Changing a Minibinder Against a FecR Family Protein: Sixteen QuestionsTarget, a FecR family protein from Pseudomonas: MLNSDSALDVRFDEGIRRLHLRRGEVLVTTHADPVVPRRPFVIDLAQGEIEALGTRFSVRLEEGLCQVAVFAHGVELRPQWGAAVRLAAGQQAWFDARGVQRRALVDEDASLWTRGMLVAHDRPLAEVLAELGRYRPGLLRCDPAVAGLRVSGALSLDDTDQALLALERTLPIRITRRTRYWVAVGAP
Starting design, a minibinder: DRLFDKDGNIIRFNGIEIDYDKEQNAFYVKYKGRPFVFVFPKSASEEEALKAFIKEFKRYLERLEQ

Backbone model:
């Protein structure tokens, strides 16, 4: 997931899965690599490299620092001129080319949780469902009858089924699984 | 005002009723007749989720005043 001010280049080949982030912010969710042997997932930055050791983390570039927060499994940070550092889930760090400058637990900076979440401020349900659909396989349909219902809050993207259940409890809607890959959202 | 209890009962915080669902790690809130929903990652503990919820809901309330 990219914000509108990001610059990102993607290069995957047989040996590596590589992203180059020049500015902005990205939320990365990796899936199991079907290629054997497993290809590293690496983000290149001016400050160095970040290798994904797992499935979910965010990277944000600001004022010469790279902020990395890990939500699942882990990453390895490789500053250009500093020692490599591993981060586990629940940890975050700010680093530059010389090394890690600051570390914290993600729970100590609660604002980081929303970077891995869909935030809604009075948004139409259809828009929220379209965004959720980008993080799940298959089809997620919104019946026009409920498309204009308003959503406020924040939804974690690491389990979109839980997000759908929460929406069903909050709004006058019904979620129907027509197949495992076809979910319809309509009136109760 | 009291914080949520271990069984996910309705909690009041600064006069606002909050319903926490432990299995979803989700907060359901009614404020001025409007529903809000906050679903946090399952990897977040109850304490972490509560801290994040309070921070994000306060930000939302500040935006409503604008």
């Amino acid at each position: 997931m990219l914000n509108s001010d990001s610059a990102l280049d993607v290069r995957f080949d047989e040996g590596i899965r590589r992203l180059h982030l020049r500015r902005g912010e990205v939320l990365v969710t990796t899936h199991a690599d079907p290629v054997v042997p497993r290809r590293p997932f690496v983000i290149d930055l001016a400050q160095g490299e970040i290798e994904a050791l797992g499935t979910r983390f965010s990277v944000r570039l600001e004022e010469g620092l790279c902020q990395v927060a890990v939500f699942a499994h882990g990453v390895e940070l490789r500053p250009q001129w500093g020692a490599a550092v591993r981060l586990a889930a629940g940890q975050q760090a700010w680093f530059d080319a010389r090394g890690v400058q600051r570390r914290a637990l993600v729970d100590e900076d609660a604002s980081l949780w929303t970077r891995g979440m869909l935030v809604a401020h009075d948004r139409p349900l259809a828009e929220v469902l379209a965004e959720l659909g980008r993080y799940r396989p298959g089809l997620l349909r919104c019946d026009p009858a409920v498309a204009g219902l308003r959503v406020s809050g924040a939804l974690s993207l690491d389990d979109t089924d839980q997000a759908l259940l929460a929406l069903e409890r909050t709004l006058p809607i019904r979620i129907t699984r027509r197949t495992r890959y076809w979910v319809a959202v309509g009136a109760p | 005002d009291r914080l949520f209890d271990k069984d996910g009962n309705i909690i009041r915080f600064n006069g606002i009723e909050i319903d926490y669902d432990k299995e979803q790690n989700a907060f359901y809130v009614k404020y001025k007749g409007r529903p809000f929903v906050f679903v946090f990652p399952k990897s977040a503990s109850e304490e972490e989720a509560l801290k994040a919820f309070i921070k994000e809901f306060k930000r939302y309330l500040e935006r409503l005043e604008q």

Every structure and every binding effect below is computed from models; none has been measured.

1. Does Asp21→Glu/Val37→Ala/Phe38→Arg/Ala44→Ile do anything to binding at all? Prediction: yes, it weakens it greatly, so the starting design remains the working design. In that design, Asp21 on the binder's second strand forms a salt bridge with target Arg169. On the fourth strand, Val37 pairs backbone to backbone with target Ser152 and Ala154 and packs on Leu155 and Ala166, while Phe38 packs on Gly153 and Ala154. Loop residue Ala44 has no steady contact. The variant has no reliably modelled interface, so its new contacts are unknown. One plausible reason is that Arg38 puts a charge where an aromatic ring had packed, but four mutations arrive together and none can be singled out.

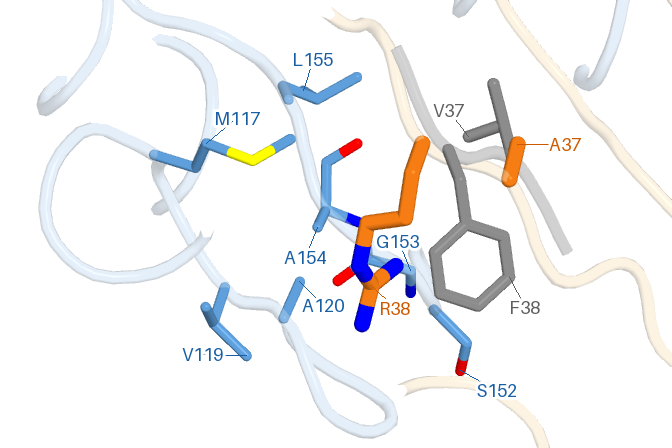
Val37→Ala and Phe38→Arg near target residues Ser152, Gly153, Ala154 and Leu155, with the old side chains gray, the new ones orange and the target's residues blue. Each close-up shows one of several predicted models, with close polar atoms joined by dashes; the discussion ignores those that don't recur across predictions.

2. State how the Phe36→His/Pro41→Ala substitution alters the interaction between the binder and the target. Prediction: the interaction is greatly diminished, and the starting design stays in place. Binder residue 36, on the fourth strand, packs on target Ser152 both before and after. In the loop that follows, Pro41 packs on target Ser156, whereas Ala41 makes only slight contact with Ser156 and Asp158. Elsewhere, binder Arg34 loses its salt bridge with target Asp122, and Val37 loses its packing on Leu155. The smaller Ala41 probably offers less surface to the target, though the effect of His36 can't be separated from it.

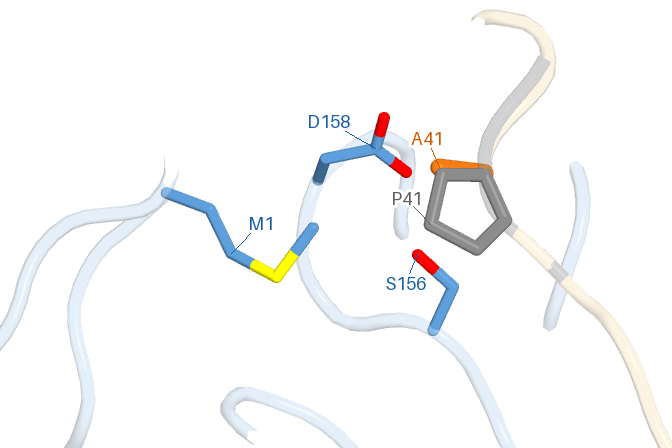
Pro41→Ala beside target residues Ser156 and Asp158.

3. Pick the right word for the binding of the Phe36→Leu/Val37→Ser variant: stronger or weaker? Prediction: weaker, by a large margin, so nothing is carried forward. These neighbours sit on the binder's fourth strand, where Phe36 packs on target Ser152 and Val37 combines backbone pairing to Ser152 and Ala154 with packing on Leu155 and Ala166. The variant's interface can't be modelled with confidence. A likely factor is that Ser37 is smaller and more polar than Val, a poor match for target Leu155 and Ala166, but Leu36 may share the blame.

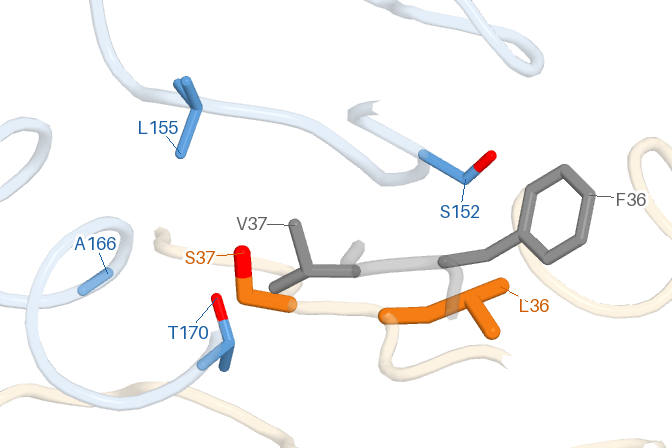
Phe36→Leu and Val37→Ser near target residues Ser152, Leu155, Ala166 and Thr170.

4. How would you characterise the impact of Phe40→Tyr/Ala52→Ile on the bound state? Prediction: the bound state is stabilised, and both mutations enter the working design. Binder residue 40, at the end of the fourth strand, packs on target Met117 as Phe and still does as Tyr. On the helix, Ala52 packs on target Trp113, while Ile52 only grazes Leu112 and Arg115. Around them, binder Phe36 adds packing on Gly153 and Phe38 trades Gly153 for Met117, but Arg34 loses its salt bridge with Asp122 and Tyr60 its packing on His121. These mixed changes don't clearly explain the gain.

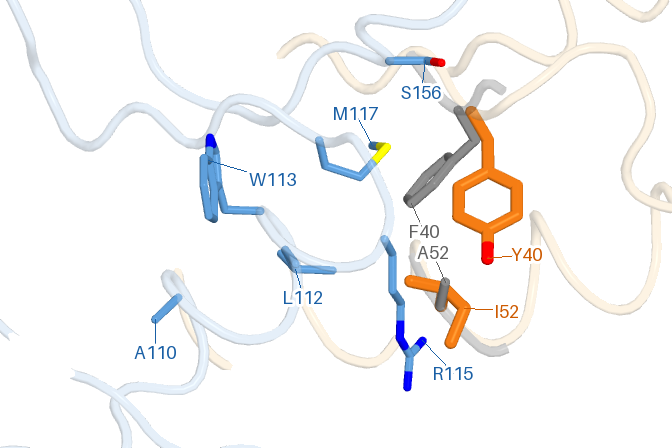
Phe40→Tyr and Ala52→Ile near target residues Leu112, Trp113, Arg115 and Met117.

5. What happens to binding of the target when the binder carries Gln24→Arg/Lys42→Tyr/Arg59→Tyr? Prediction: binding deteriorates sharply, and the working design keeps its own residues. There, loop residue Gln24 hydrogen-bonds to target Gln162, loop residue Lys42 packs on the same Gln162, and helix residue Arg59 lies near target Asp109. No trustworthy interface emerges for the variant. Replacing Arg59 removes a positive charge close to an acidic target residue, which may contribute, but the three mutations are not tested apart.

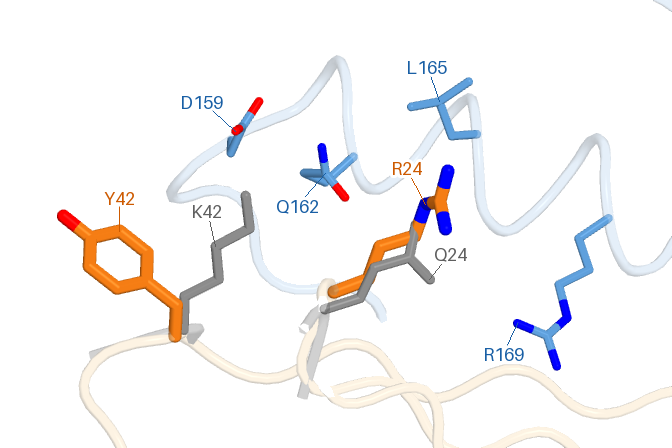
Gln24→Arg and Lys42→Tyr near target residues Asp159, Gln162, Leu165 and Arg169.

6. Characterise the effect of Gln24→Leu/Glu56→Leu on binding to the target. Prediction: neutral; binding is about unaltered, and the working design stays as it is. In the loop, Leu24 gives up the hydrogen bond to target Gln162 but packs on Gln162, Leu165 and Ala166. On the helix, Glu56 packs on target Leu112, while Leu56 makes only faint contact with Ala110 and Ala154. Binder Asp19 also loses its salt bridge with target Arg169, while Tyr28 gains packing on Thr170. The greasy contacts of Leu24 probably offset some of what is lost.

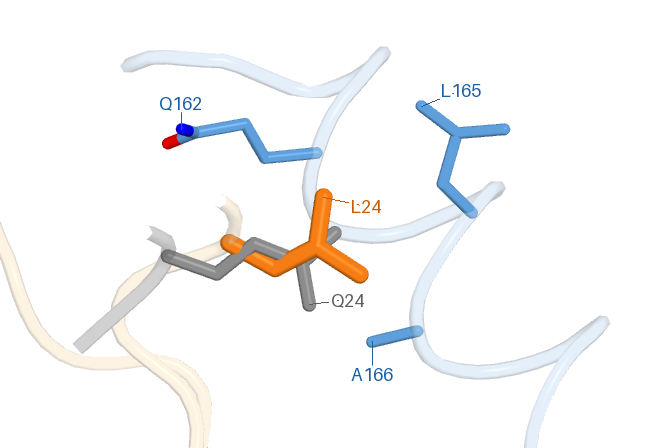
Gln24→Leu beside target residues Gln162, Leu165 and Ala166.

7. Does Gln24→His/Val37→Gln/Arg63→Thr do anything to binding? Prediction: yes, it weakens it, and none of the three is kept. His24 bonds to target Gln162 through its backbone and packs there too. On the fourth strand, Gln37 preserves the backbone pairing with Ser152 and Ala154, but exchanges packing on target Leu155 for a hydrogen bond and packing at Thr170. Near the helix end, Arg63 packs on target His121, and the shorter Thr63 hardly reaches it. Lys42 even gains a salt bridge with target Asp159. Losing the hydrophobic side chain at 37 may outweigh such gains, though Thr63 could matter as well.

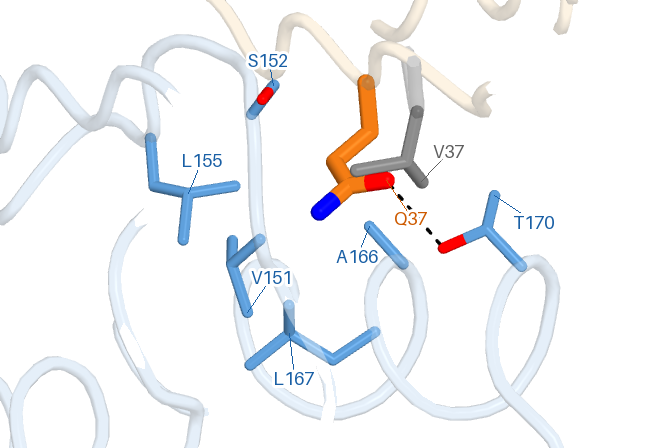
Val37→Gln near target residues Ser152, Leu155, Ala166 and Thr170.

8. State how the Asp19→Arg/Arg34→Ile substitution alters the interaction between the binder and the target. Prediction: the interaction is diminished, and the working design is unchanged. Asp19, on the binder's second strand, forms a salt bridge with target Arg169; Arg19 has no steady contact. Residue 34, on the fourth strand, touches nothing steadily before or after. Gln24 and Val39 gain contacts with target Gln162, evidently without making up the difference. The likeliest reason is charge: an acid that attracts Arg169 becomes a base that would repel it.

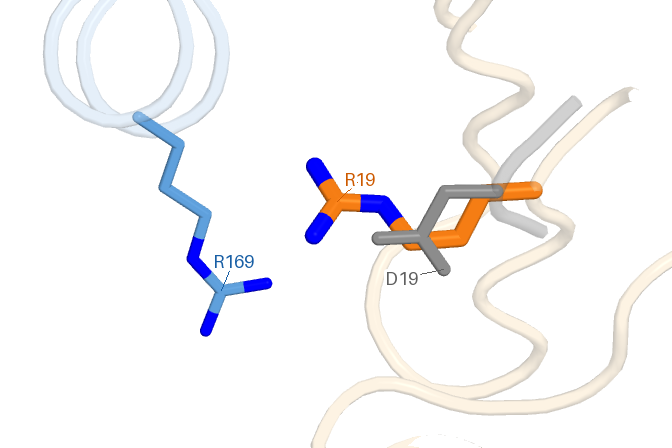
Asp19→Arg beside target residue Arg169.

9. Pick the right word for the binding of the Gln24→Phe/Arg34→Asp/Val37→Ala variant: stronger or weaker? Prediction: weaker, and by a wide margin, so the working design stands. It relies on Gln24 for a hydrogen bond to target Gln162 and on Val37 for backbone pairing with Ser152 and Ala154 plus packing on Leu155; Arg34 has no steady contact. The variant's interface is not modelled reliably. Ala37 is smaller than Val and would probably fill the space beside Leu155 less well, but Phe24 and Asp34 remain possible causes.

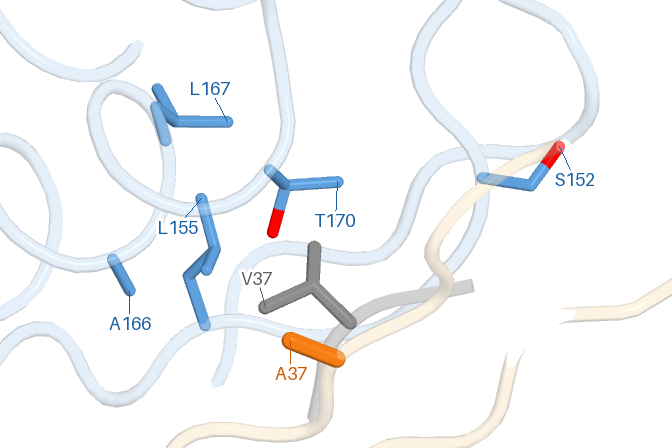
Val37→Ala near target residues Ser152, Leu155, Ala166 and Thr170.

10. How would you characterise the impact of Arg2→Glu/Tyr28→Arg on the bound state? Prediction: the bound state is strongly destabilised, and neither mutation is retained. Binder residue 2, in a loop, has no steady contact as Arg or as Glu. Residue 28, on the third strand, packs on target Ala166 and Arg169 in both versions, but Arg28 brings a positive charge close to the positive Arg169. Asp19 loses its salt bridge with that same Arg169, and Gln24 its hydrogen bond to Gln162. Repulsion between like charges is the probable reason.

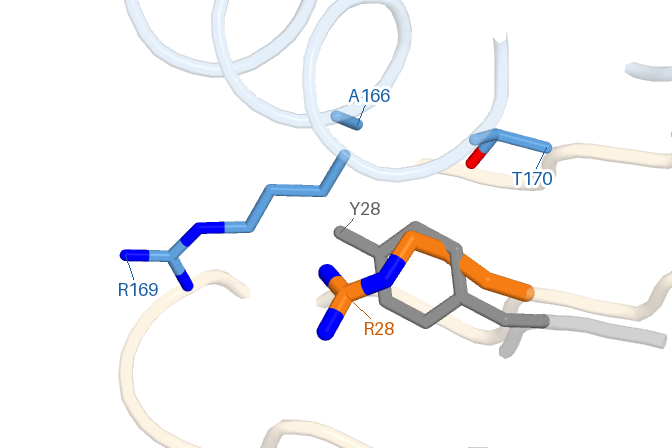
Tyr28→Arg near target residues Ala166, Arg169 and Thr170.

11. What happens to binding of the target when the binder carries Gln24→Leu/Lys55→Ser? Prediction: binding stays about level, and the working design is kept. Leu24 bonds to target Gln162 through its backbone and packs on Leu165, Ala166 and Arg169. Helix residue Lys55 has no steady contact, and Ser55 only skims Ala110. The binder shifts on the target: Asp19 gives up its salt bridge with Arg169, while Glu23 forms one with the same residue. That exchange of one acid for another may help explain the even result.

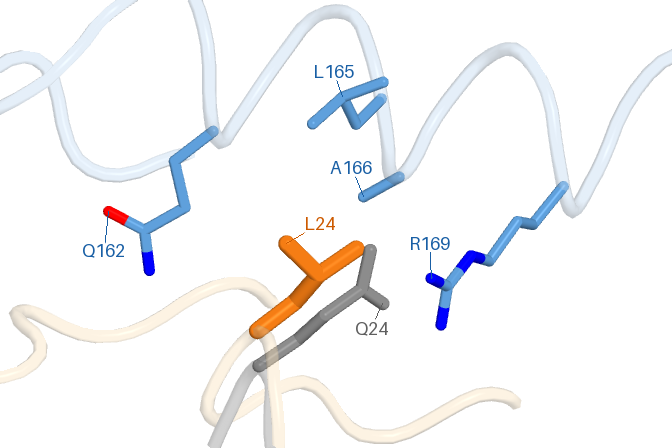
Gln24→Leu near target residues Gln162, Leu165, Ala166 and Arg169.

12. Characterise the effect of Glu56→Pro/Tyr60→Ile on binding to the target. Prediction: strongly unfavourable; binding suffers, and the working design is unaffected. Both residues are on the binder's helix. Glu56 packs on target Leu112, which Pro56 only brushes. Tyr60 packs on target Ser152, while Ile60 packs on His121 and Gly153 instead. Since residue 60 still finds partners, the likelier problem is Pro56, because proline tends to disrupt a helix. The pair is not separated, so this stays an inference.

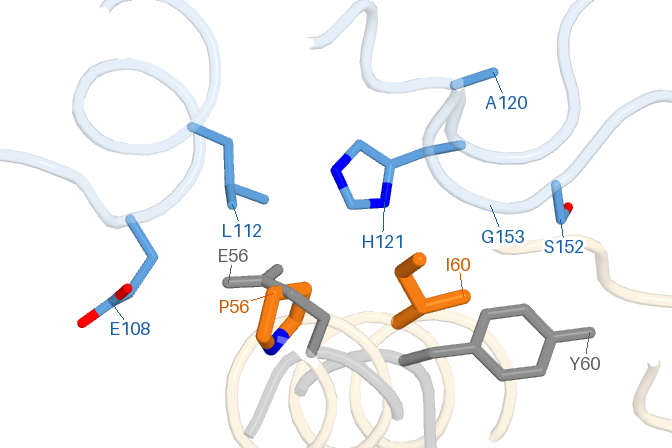
Glu56→Pro and Tyr60→Ile near target residues Leu112, His121, Ser152 and Gly153.

13. Does Tyr28→Val/Phe38→Asn/Lys55→His/Arg63→Ser do anything to binding? Prediction: yes, it weakens it greatly, and all four are dropped. On the third strand, Tyr28 packs on target Ala166 and Arg169, but Val28 packs on Thr170 only. On the fourth, Phe38 packs on Met117 and Ala154, whereas Asn38 keeps Ala154 and hydrogen-bonds to its backbone. On the helix, His55 gains packing on Ala110, and Ser63 swaps packing on His121 for a hydrogen bond. The binder also shifts, and Asp19 loses its salt bridge with Arg169. Losing two aromatic side chains probably costs more than the new polar bonds return, though no single mutation is isolated.

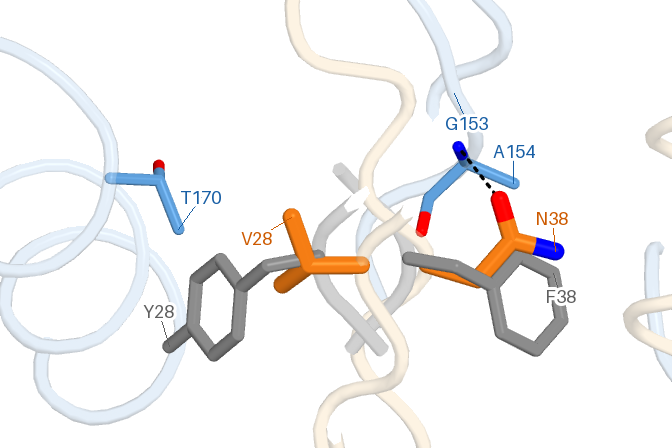
Tyr28→Val and Phe38→Asn near target residues Gly153, Ala154 and Thr170.

14. State how the Phe38→Arg/Tyr40→His/Lys42→Arg/Arg59→Tyr substitution alters the interaction between the binder and the target. Prediction: the interaction is greatly diminished, and the working design holds. In it, Phe38 and Tyr40 on the fourth strand both pack on target Met117, Phe38 also reaches Ala154, loop residue Lys42 packs on Gln162, and helix residue Arg59 lies near Asp109. The variant yields no dependable interface. A charged Arg38 is probably a poor partner for Met117 and Ala154, but the other three changes may contribute.

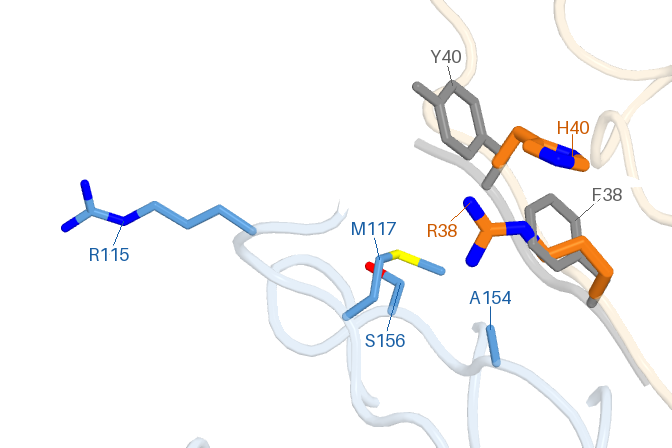
Phe38→Arg and Tyr40→His near target residues Arg115, Met117, Ala154 and Ser156.

15. Pick the right word for the binding of the Val29→Ala/Ala44→Met/Leu50→Ile variant: stronger or weaker? Prediction: stronger, and all three mutations join the working design. Residue 29 on the third strand and residue 50 on the helix have no steady target contact before or after. Loop residue 44 does change: Ala44 touches nothing steadily, while Met44 packs on target Arg115 and Met117. Pro41 moves its packing from Ser156 to Met117, and Glu48 adds packing on Arg115. The larger, hydrophobic Met44 is the likeliest contributor, though the three mutations are not tested singly.

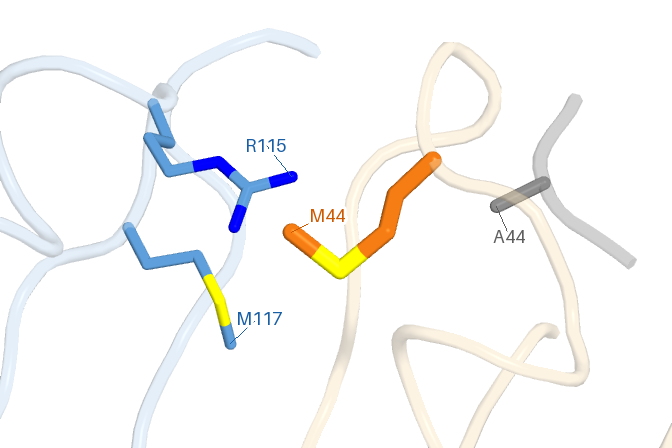
Ala44→Met beside target residues Arg115 and Met117.

16. How would you characterise the impact of Asn14→Leu/Asn25→Arg/Phe38→Val/Ile54→Lys on the bound state? Prediction: the bound state is stabilised, and all four mutations are carried forward. Loop residue 14 and helix residue 54 have no steady target contact in either version. On the third strand, Asn25 also lacks one, but Arg25 forms a salt bridge with target Asp159. Val38 keeps the packing on Ala154 and gives up Met117, which Ile52 now packs against. Lys42 adds a backbone hydrogen bond to Asp158. The new pairing of opposite charges at Arg25 is a probable source of the gain, with the other mutations' shares unknown.

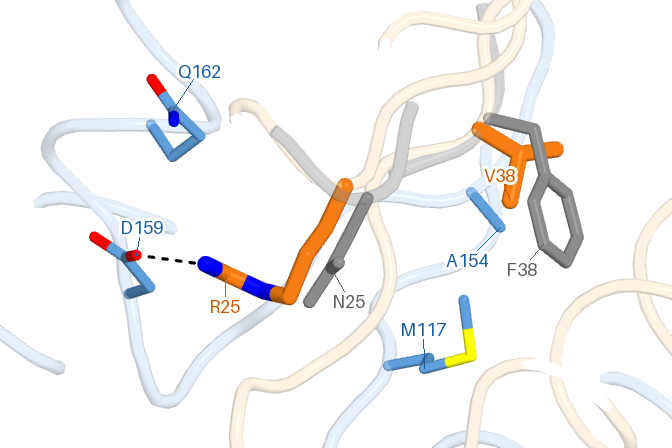
Asn25→Arg and Phe38→Val near target residues Met117, Ala154, Asp159 and Gln162.

This last variant is the best design overall, predicted to bind far better than the starting one.
Final design: DRLFDKDGNIIRFLGIEIDYDKEQRAFYAKYKGRPFVVVYPKSMSEEEAIKIFKKEFKRYLERLEQ

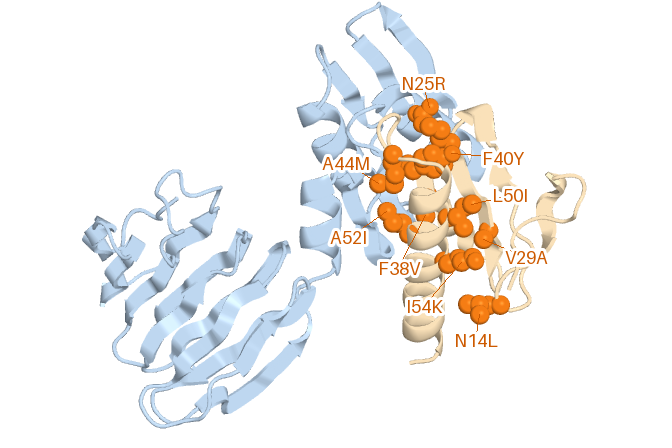
The whole final complex, with the target pale blue, the binder pale orange and the side chains that differ from the start shown as orange spheres.

What does this target want from a binder? The predictions favor a fourth strand that pairs with the target's strand at Ser152 to Ser156 through the backbones of binder residues 37 and 39. Position 37 is best left as Val: Ala, Ser and Gln all appear in weaker variants, though never alone. Position 38 seems to need a hydrophobic side chain, Phe or Val, since Arg and Asn occur only in much weaker combinations.

Around target Arg169, the predictions favor acids at binder positions 19 and 21 and an aromatic Tyr at 28; added positive charge at 19 or 28 is best avoided. Position 24 is more tolerant, as Gln and Leu come out about equal. Arg25 suits the acidic Asp159.

Along the helix and the loop before it, hydrophobic Met44 and Ile52 meet target Met117, and Glu48 pairs with Arg115. Lys55 and Arg59 face the acidic Glu108 and Asp109, and both variants with Tyr59 are much weaker, though always with other changes. Glu56 sits near those same acids, yet Leu there, tried together with Leu24, brings no gain. Proline within this helix is best avoided.